Q: The target is an HPr domain-containing protein from Candidatus Omnitrophota.

Target sequence: MSKKVIVEVVIKNPQGLHARPAAMFVQIASKYNSNIALQKGEERVNGKSIMGILTLGIEQNAKVVLEADGDDAAEVVTELTQLLTKESME

Starting nanobody: EVQLVESGGGLVQPGGSLRLSCAASGFPIDEYGISWVRQAPGKGLEWIGRIDLFGTTDYNPSLKSLVTISRDNSKNTLYLQMNSLRAEDTATYYCARSFAYIVEEKRYYFDYWGQGTTVTVSS

The two are predicted to dock like this:
Amino acid sequence: MSKKVIVEVVIKNPQGLHARPAAMFVQIASKYNSNIALQKGEERVNGKSIMGILTLGIEQNAKVVLEADGDDAAEVVTELTQLLTKESME
Amino acid sequence: EVQLVESGGGLVQPGGSLRLSCAASGFPIDEYGISWVRQAPGKGLEWIGRIDLFGTTDYNPSLKSLVTISRDNSKNTLYLQMNSLRAEDTATYYCARSFAYIVEEKRYYFDYWGQGTTVTVSS
Repeated sequence: MSKKVIVEVVIKNPQGLHARPAAMFVQIASKYNSNIALQKGEERVNGKSIMGILTLGIEQNAKVVLEADGDDAAEVVTELTQLLTKESME
Repeated sequence: EVQLVESGGGLVQPGGSLRLSCAASGFPIDEYGISWVRQAPGKGLEWIGRIDLFGTTDYNPSLKSLVTISRDNSKNTLYLQMNSLRAEDTATYYCARSFAYIVEEKRYYFDYWGQGTTVTVSS
């Protein structure tokens, strides 16, 4: 059943959500059917859009809101939250 | 290990005030939303209110005038101030860490709960 799931996240990744982490975010998000939004302050973007993600300019320790709406909302939120809170990239 | 430990419960007279504490360990309390929830004897759970990672508070409308949620990040501790207590406020009080908000259910899912602290309001 389709659900809208909202999660509040502190970005722990040292690179924030730039370049490679942004690409990984979009790659993960695109595996799922849910509509995905990422919000920083009043700015909200499509989580499957690389240009959208980069436009937010998310740095380490930013507080953001992640939304997913769809049948796999819980699954995608879990995986994206893991990426956003990971303290290092290999 | 994530832990939440409530304290400050006890016996209080009607009309009195009480401040409960919720000490968190294993995570910074200002990085998650934390709720206070209570359960009166023989009753279901009643959500009291929540403070989010931004510091914004939200309360059960029926309790809003009687309670205040705050936190002290240096002590990693959440507080619930209760005023003008009545017999119906007798309950076990829990703090619980938010996992996610499900819009269609109009509720939070909690991933960690404290053990609870008991408040008895009696003459």

A: Every structure and binding outcome here comes from prediction, not measurement.

Q: With each chain numbered sequentially, the binder's F54, in CDR2, rests against target K63 and V65. Is F54T good or bad for binding?

A: Bad, by prediction. The mutant cannot be placed reliably on the target, perhaps because threonine is too short to cover the same surface. The start remains the working design.

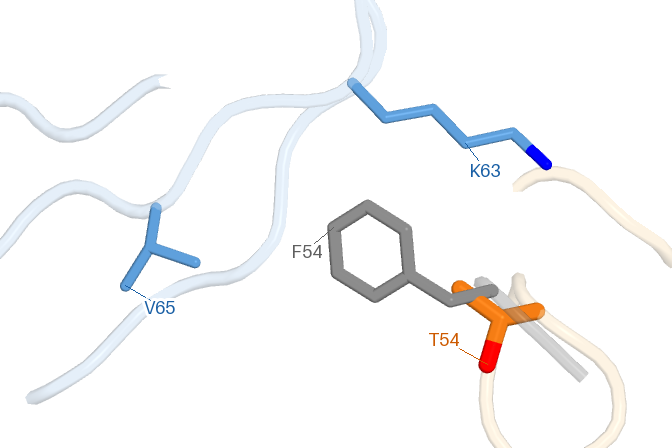
F54T near target K63 and V65, with the old side chain gray, the new one orange and target residues blue. Each close-up shows one of several predicted models, with close polar atoms joined by dashes; the description keeps to bonds found in a majority of the models.

Q: Next door, L53 touches target E8 and K63 and makes a backbone hydrogen bond to K63. Where does L53I land relative to the working design?

A: Above it in predicted binding, so L53I is carried forward. I53 keeps those contacts, reaches target V9 and V10, and adds a backbone hydrogen bond to E8. Branching closer to the backbone probably fits this strand better.

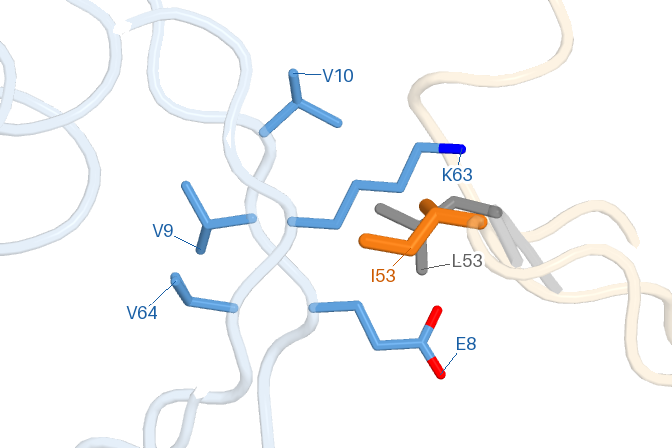
L53I with target E8, V9, V10, K63 and V64.

Q: With I53 in place, F54 still lies against target K63 and V65. Does F54T reduce affinity in this setting?

A: Yes, predicted affinity falls sharply, and F54 stays. T54 only grazes K63, binder I102 loses target V5, and binder R71 ends up near the similarly positive K63. The ring seems to steady the wider interface.

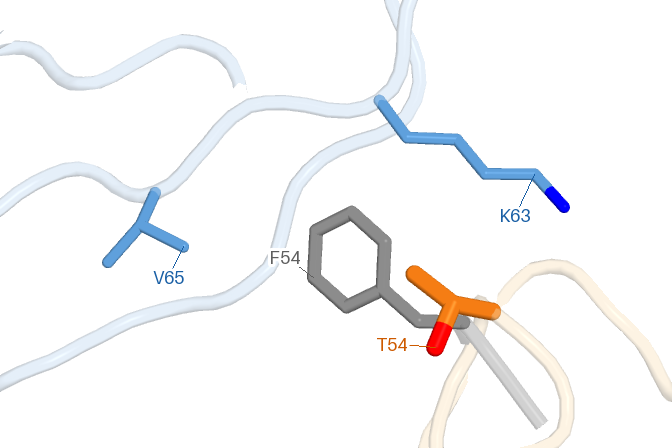
F54T beside target K63 and V65.

Q: In CDR3, Y101 contacts target I6 and pairs with its backbone, while F54 covers K63 and V65. Could F54Y/Y101I strengthen binding?

A: No, it is predicted to weaken binding greatly and is dropped. No dependable bound arrangement emerges, so contacts cannot show which substitution is responsible.

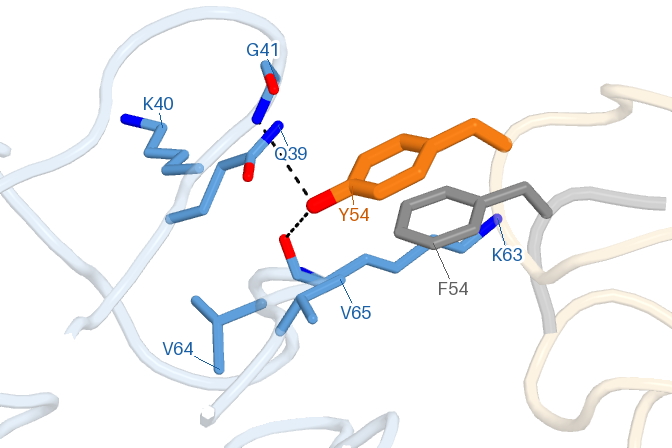
F54Y with target Q39, K40, G41, K63, V64 and V65.

Q: I53 sits among target E8, V9, V10 and K63, and Y101 lies along I6. Is I53N/Y101E good or bad for binding?

A: Very bad in the prediction, so neither is kept. The mutant's position on the target is uncertain. Polar side chains may suit these valine and isoleucine surfaces poorly, though the two effects cannot be separated.

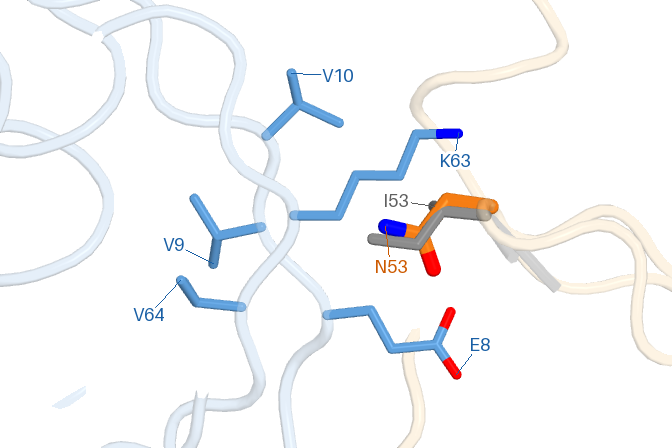
I53N, laid onto the earlier design's pose, with target E8, V9, V10, K63 and V64.

Q: In CDR3, F99 brushes target I6, V7 and T78, and E105 forms a salt bridge with target K3. Where does F99L/E105W land?

A: Below the working design in predicted binding, and it is set aside. L99 only skims V7, and W105 finds no lasting partner. Losing the salt bridge is a plausible cost, but F99L could contribute.

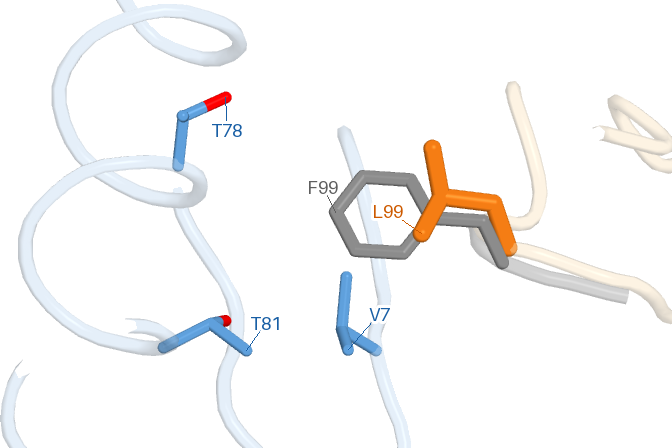
F99L with target V7, T78 and T81.

Q: Does F99T alone, changing that same light contact with target I6, V7 and T78, reduce affinity?

A: No, predicted affinity is about level, and F99 stays. T99 lightly meets V7, while binder D52 comes against target E8. The ring apparently contributes little in this design.

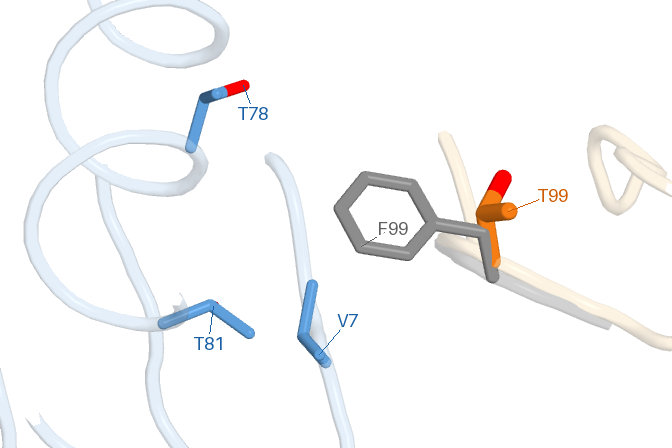
F99T with target V7, T78 and T81.

Q: E104 in CDR3 contacts target K3 and K4 and hydrogen-bonds to the K4 backbone, but sits near the target's similarly negative D69. Could E104Y boost binding?

A: No, it is expected to reduce binding and is not kept. Y104 lies against target S2, K3 and K4 without the hydrogen bond. That loss may outweigh any relief from charge repulsion.

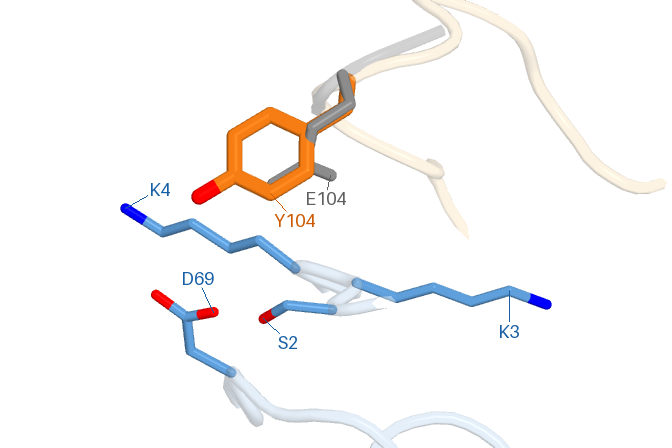
E104Y with target S2, K3, K4 and D69.

Q: D52 in CDR2 is close to another negative charge, target E8, while S98 in CDR3 has no consistent target contact. Is D52S/S98I good or bad for binding?

A: Good, with a large predicted gain, and both join the working design. S52 just reaches E8, binder F54 now also rests on E8, and I98 has no stable target contact. Removing the repulsion is a likely reason, but I98 might help shape its loop, and neither substitution is tested alone.

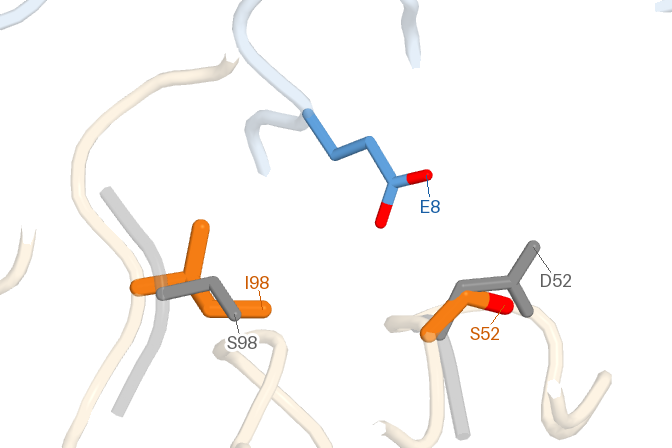
D52S/S98I with target E8.

Q: F54 now covers target E8, K63 and V65, and A100 in CDR3 grazes V5, I6 and V7. Where does F54D/A100Y land relative to the working design?

A: Below it in computed binding, so it is dropped. Y100 meets target V5 and A74, and binder F99 gains V7 and T81. However, D54 hardly reaches K63, and binder I53 loses its backbone hydrogen bond to that lysine. The CDR2 losses may outweigh the added CDR3 contact.

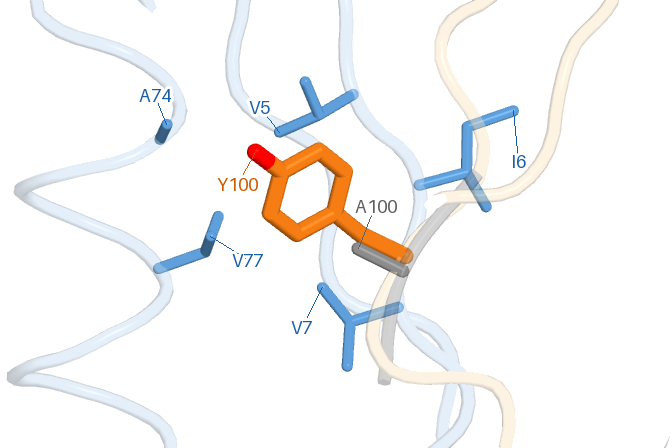
A100Y with target V5, I6, V7, A74 and V77.

Q: Y101 leans on target I6, and their backbones share a hydrogen bond. Does Y101I by itself reduce affinity?

A: Yes, modelled affinity drops, so Y101 stays. I101 preserves both interactions, but binder I53 loses target V10. The local contacts do not explain the result, though a small shift of the binder might.

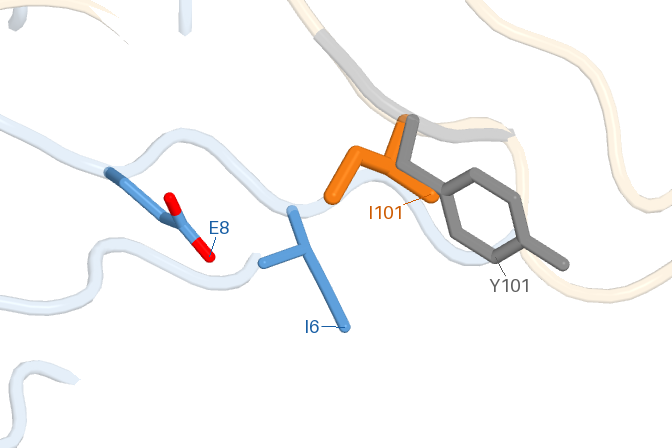
Y101I with target I6 and E8.

Q: F99 now touches target T78, while Y109, also in CDR3, has no persistent target contact. Could F99L/Y109L tighten binding?

A: No, binding is predicted to stay about level, and the working design is unchanged. L99 makes only faint contact with target V7, and L109 has no regular partner. Either both changes matter little or they offset each other.

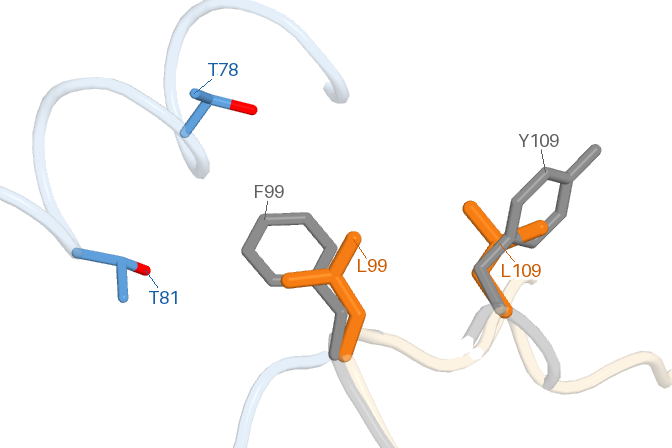
F99L/Y109L with target T78 and T81.

Q: A100 skims target V5, I6 and V7, and Y101 both touches and hydrogen-bonds to I6. Is A100F/Y101I good or bad for binding?

A: Bad, as modelled, and it is left behind. F100 reaches target V5 and A74, and binder F99 gains T81, but I101 keeps only the backbone bond and binder I53 again loses V10. Y101I is unfavorable alone, so the larger residue at 100 apparently fails to compensate.

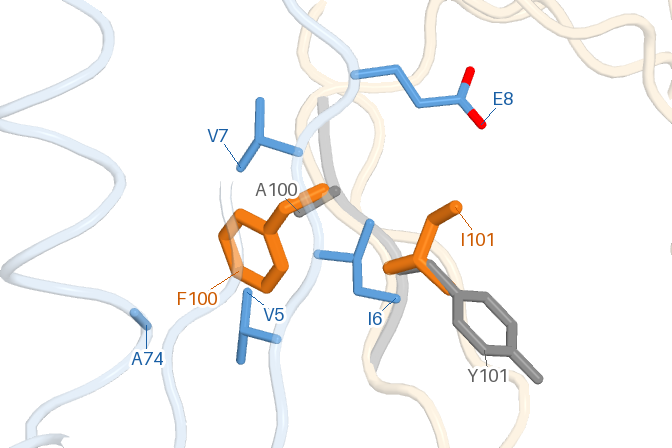
A100F/Y101I with target V5, I6, V7, E8 and A74.

Q: Y109 still makes no sustained contact with the target. Where does Y109V land?

A: Above the working design in predicted binding, so it is carried forward. V109 does not engage the target either, but binder F99 gains contact with T81 on a target helix. The effect is probably indirect, perhaps through how CDR3 settles.

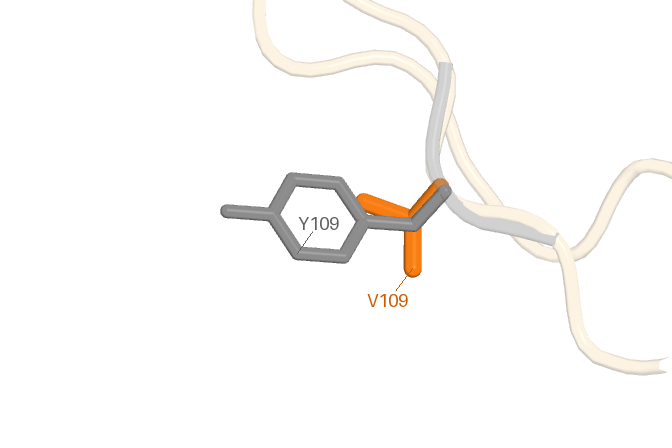
Y109V, with no target residue close enough to be drawn.

Q: Back in CDR2, F54 spans target E8, K63 and V65. Does F54Q reduce affinity?

A: Yes, computed affinity is lower, and F54 is retained. Q54 contacts only K63, and binder I53 loses target V9. A flexible polar side chain seems a poor replacement for a flat ring lying over valine and the carbon stems of charged residues.

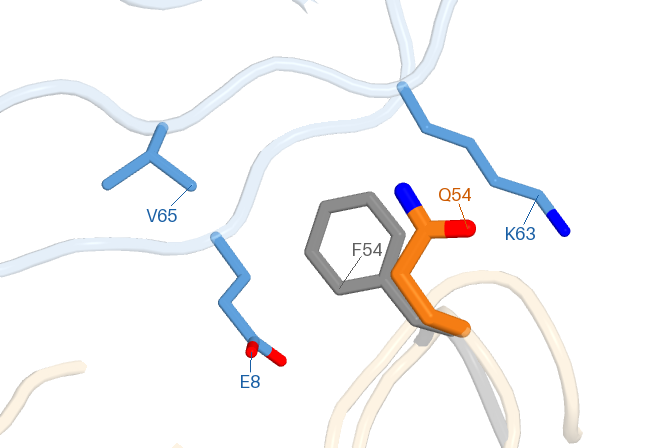
F54Q with target E8, K63 and V65.

Q: E104 still touches target K3 and K4, bonds to the K4 backbone and lies near D69. Could E104Q boost binding?

A: No, predicted binding is about the same, so E104 stays. Q104 keeps the contacts and the hydrogen bond without the like-charge pairing. Together with E104Y, this suggests that the bond matters more than the charge.

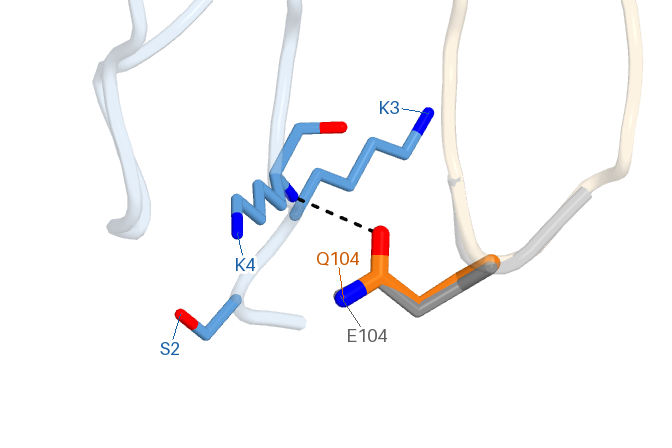
E104Q with target S2, K3 and K4.

Q: Given those same contacts with target K3 and K4, is E104P good or bad for binding?

A: Bad, according to the prediction, and it is not adopted. P104 has no stable hold on the target, and binder F99 loses the helix residues V77, T78 and T81. Proline cannot supply the hydrogen bond, and its rigid ring may distort CDR3.

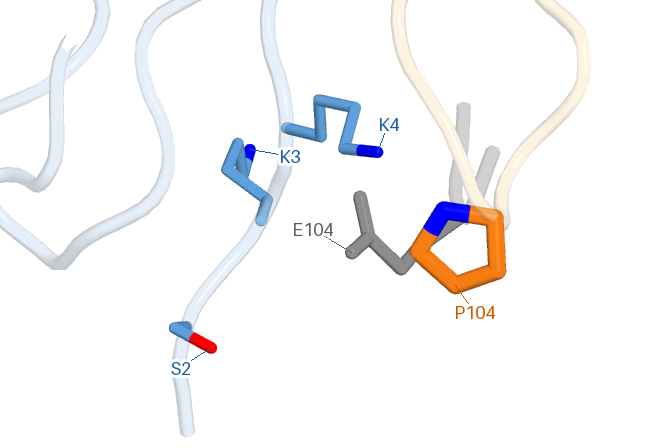
E104P with target S2, K3 and K4.

Q: Which design comes out best overall?

A: The one carrying D52S/L53I/S98I/Y109V. It is predicted to bind far better than the start, and its interface is modelled with confidence.

Its sequence: EVQLVESGGGLVQPGGSLRLSCAASGFPIDEYGISWVRQAPGKGLEWIGRISIFGTTDYNPSLKSLVTISRDNSKNTLYLQMNSLRAEDTATYYCARIFAYIVEEKRYVFDYWGQGTTVTVSS

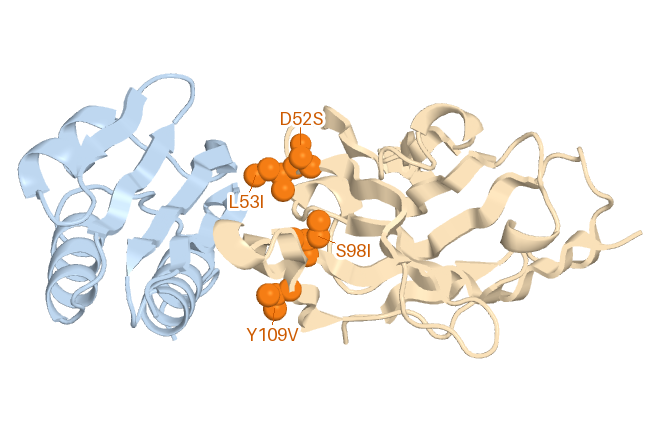
The whole final complex, with the target pale blue, the binder pale orange and the side chains that differ from the start as orange spheres.

Q: What does this target want from a binder?

A: In CDR2, the predictions favor nonpolar side chains against the target's strands: isoleucine at 53 for E8, V9, V10 and K63, and phenylalanine at 54 for E8, K63 and V65. Opposite charges pair across the interface, with binder E31, R50 and E105 meeting target K12, E8 and K3, respectively. Neutral serine at 52, near E8, is favored over aspartate, at least together with I98.

In CDR3, the favored design pairs the backbones of Y101 and V103 with target I6 and K4. Tyrosine fares better than isoleucine at 101, and position 104 suits glutamate or glutamine, which can hydrogen-bond to the K4 backbone. F99 lies on the target helix, although smaller residues there appear tolerated in earlier designs, and valine at 109 seems to help indirectly.

The predictions argue against threonine or glutamine at 54, tyrosine or proline at 104 and, less certainly because they come in paired substitutions, aspartate at 54, asparagine at 53 or giving up the E105 salt bridge. Extra contact from a large residue at 100 does not make up for losses elsewhere.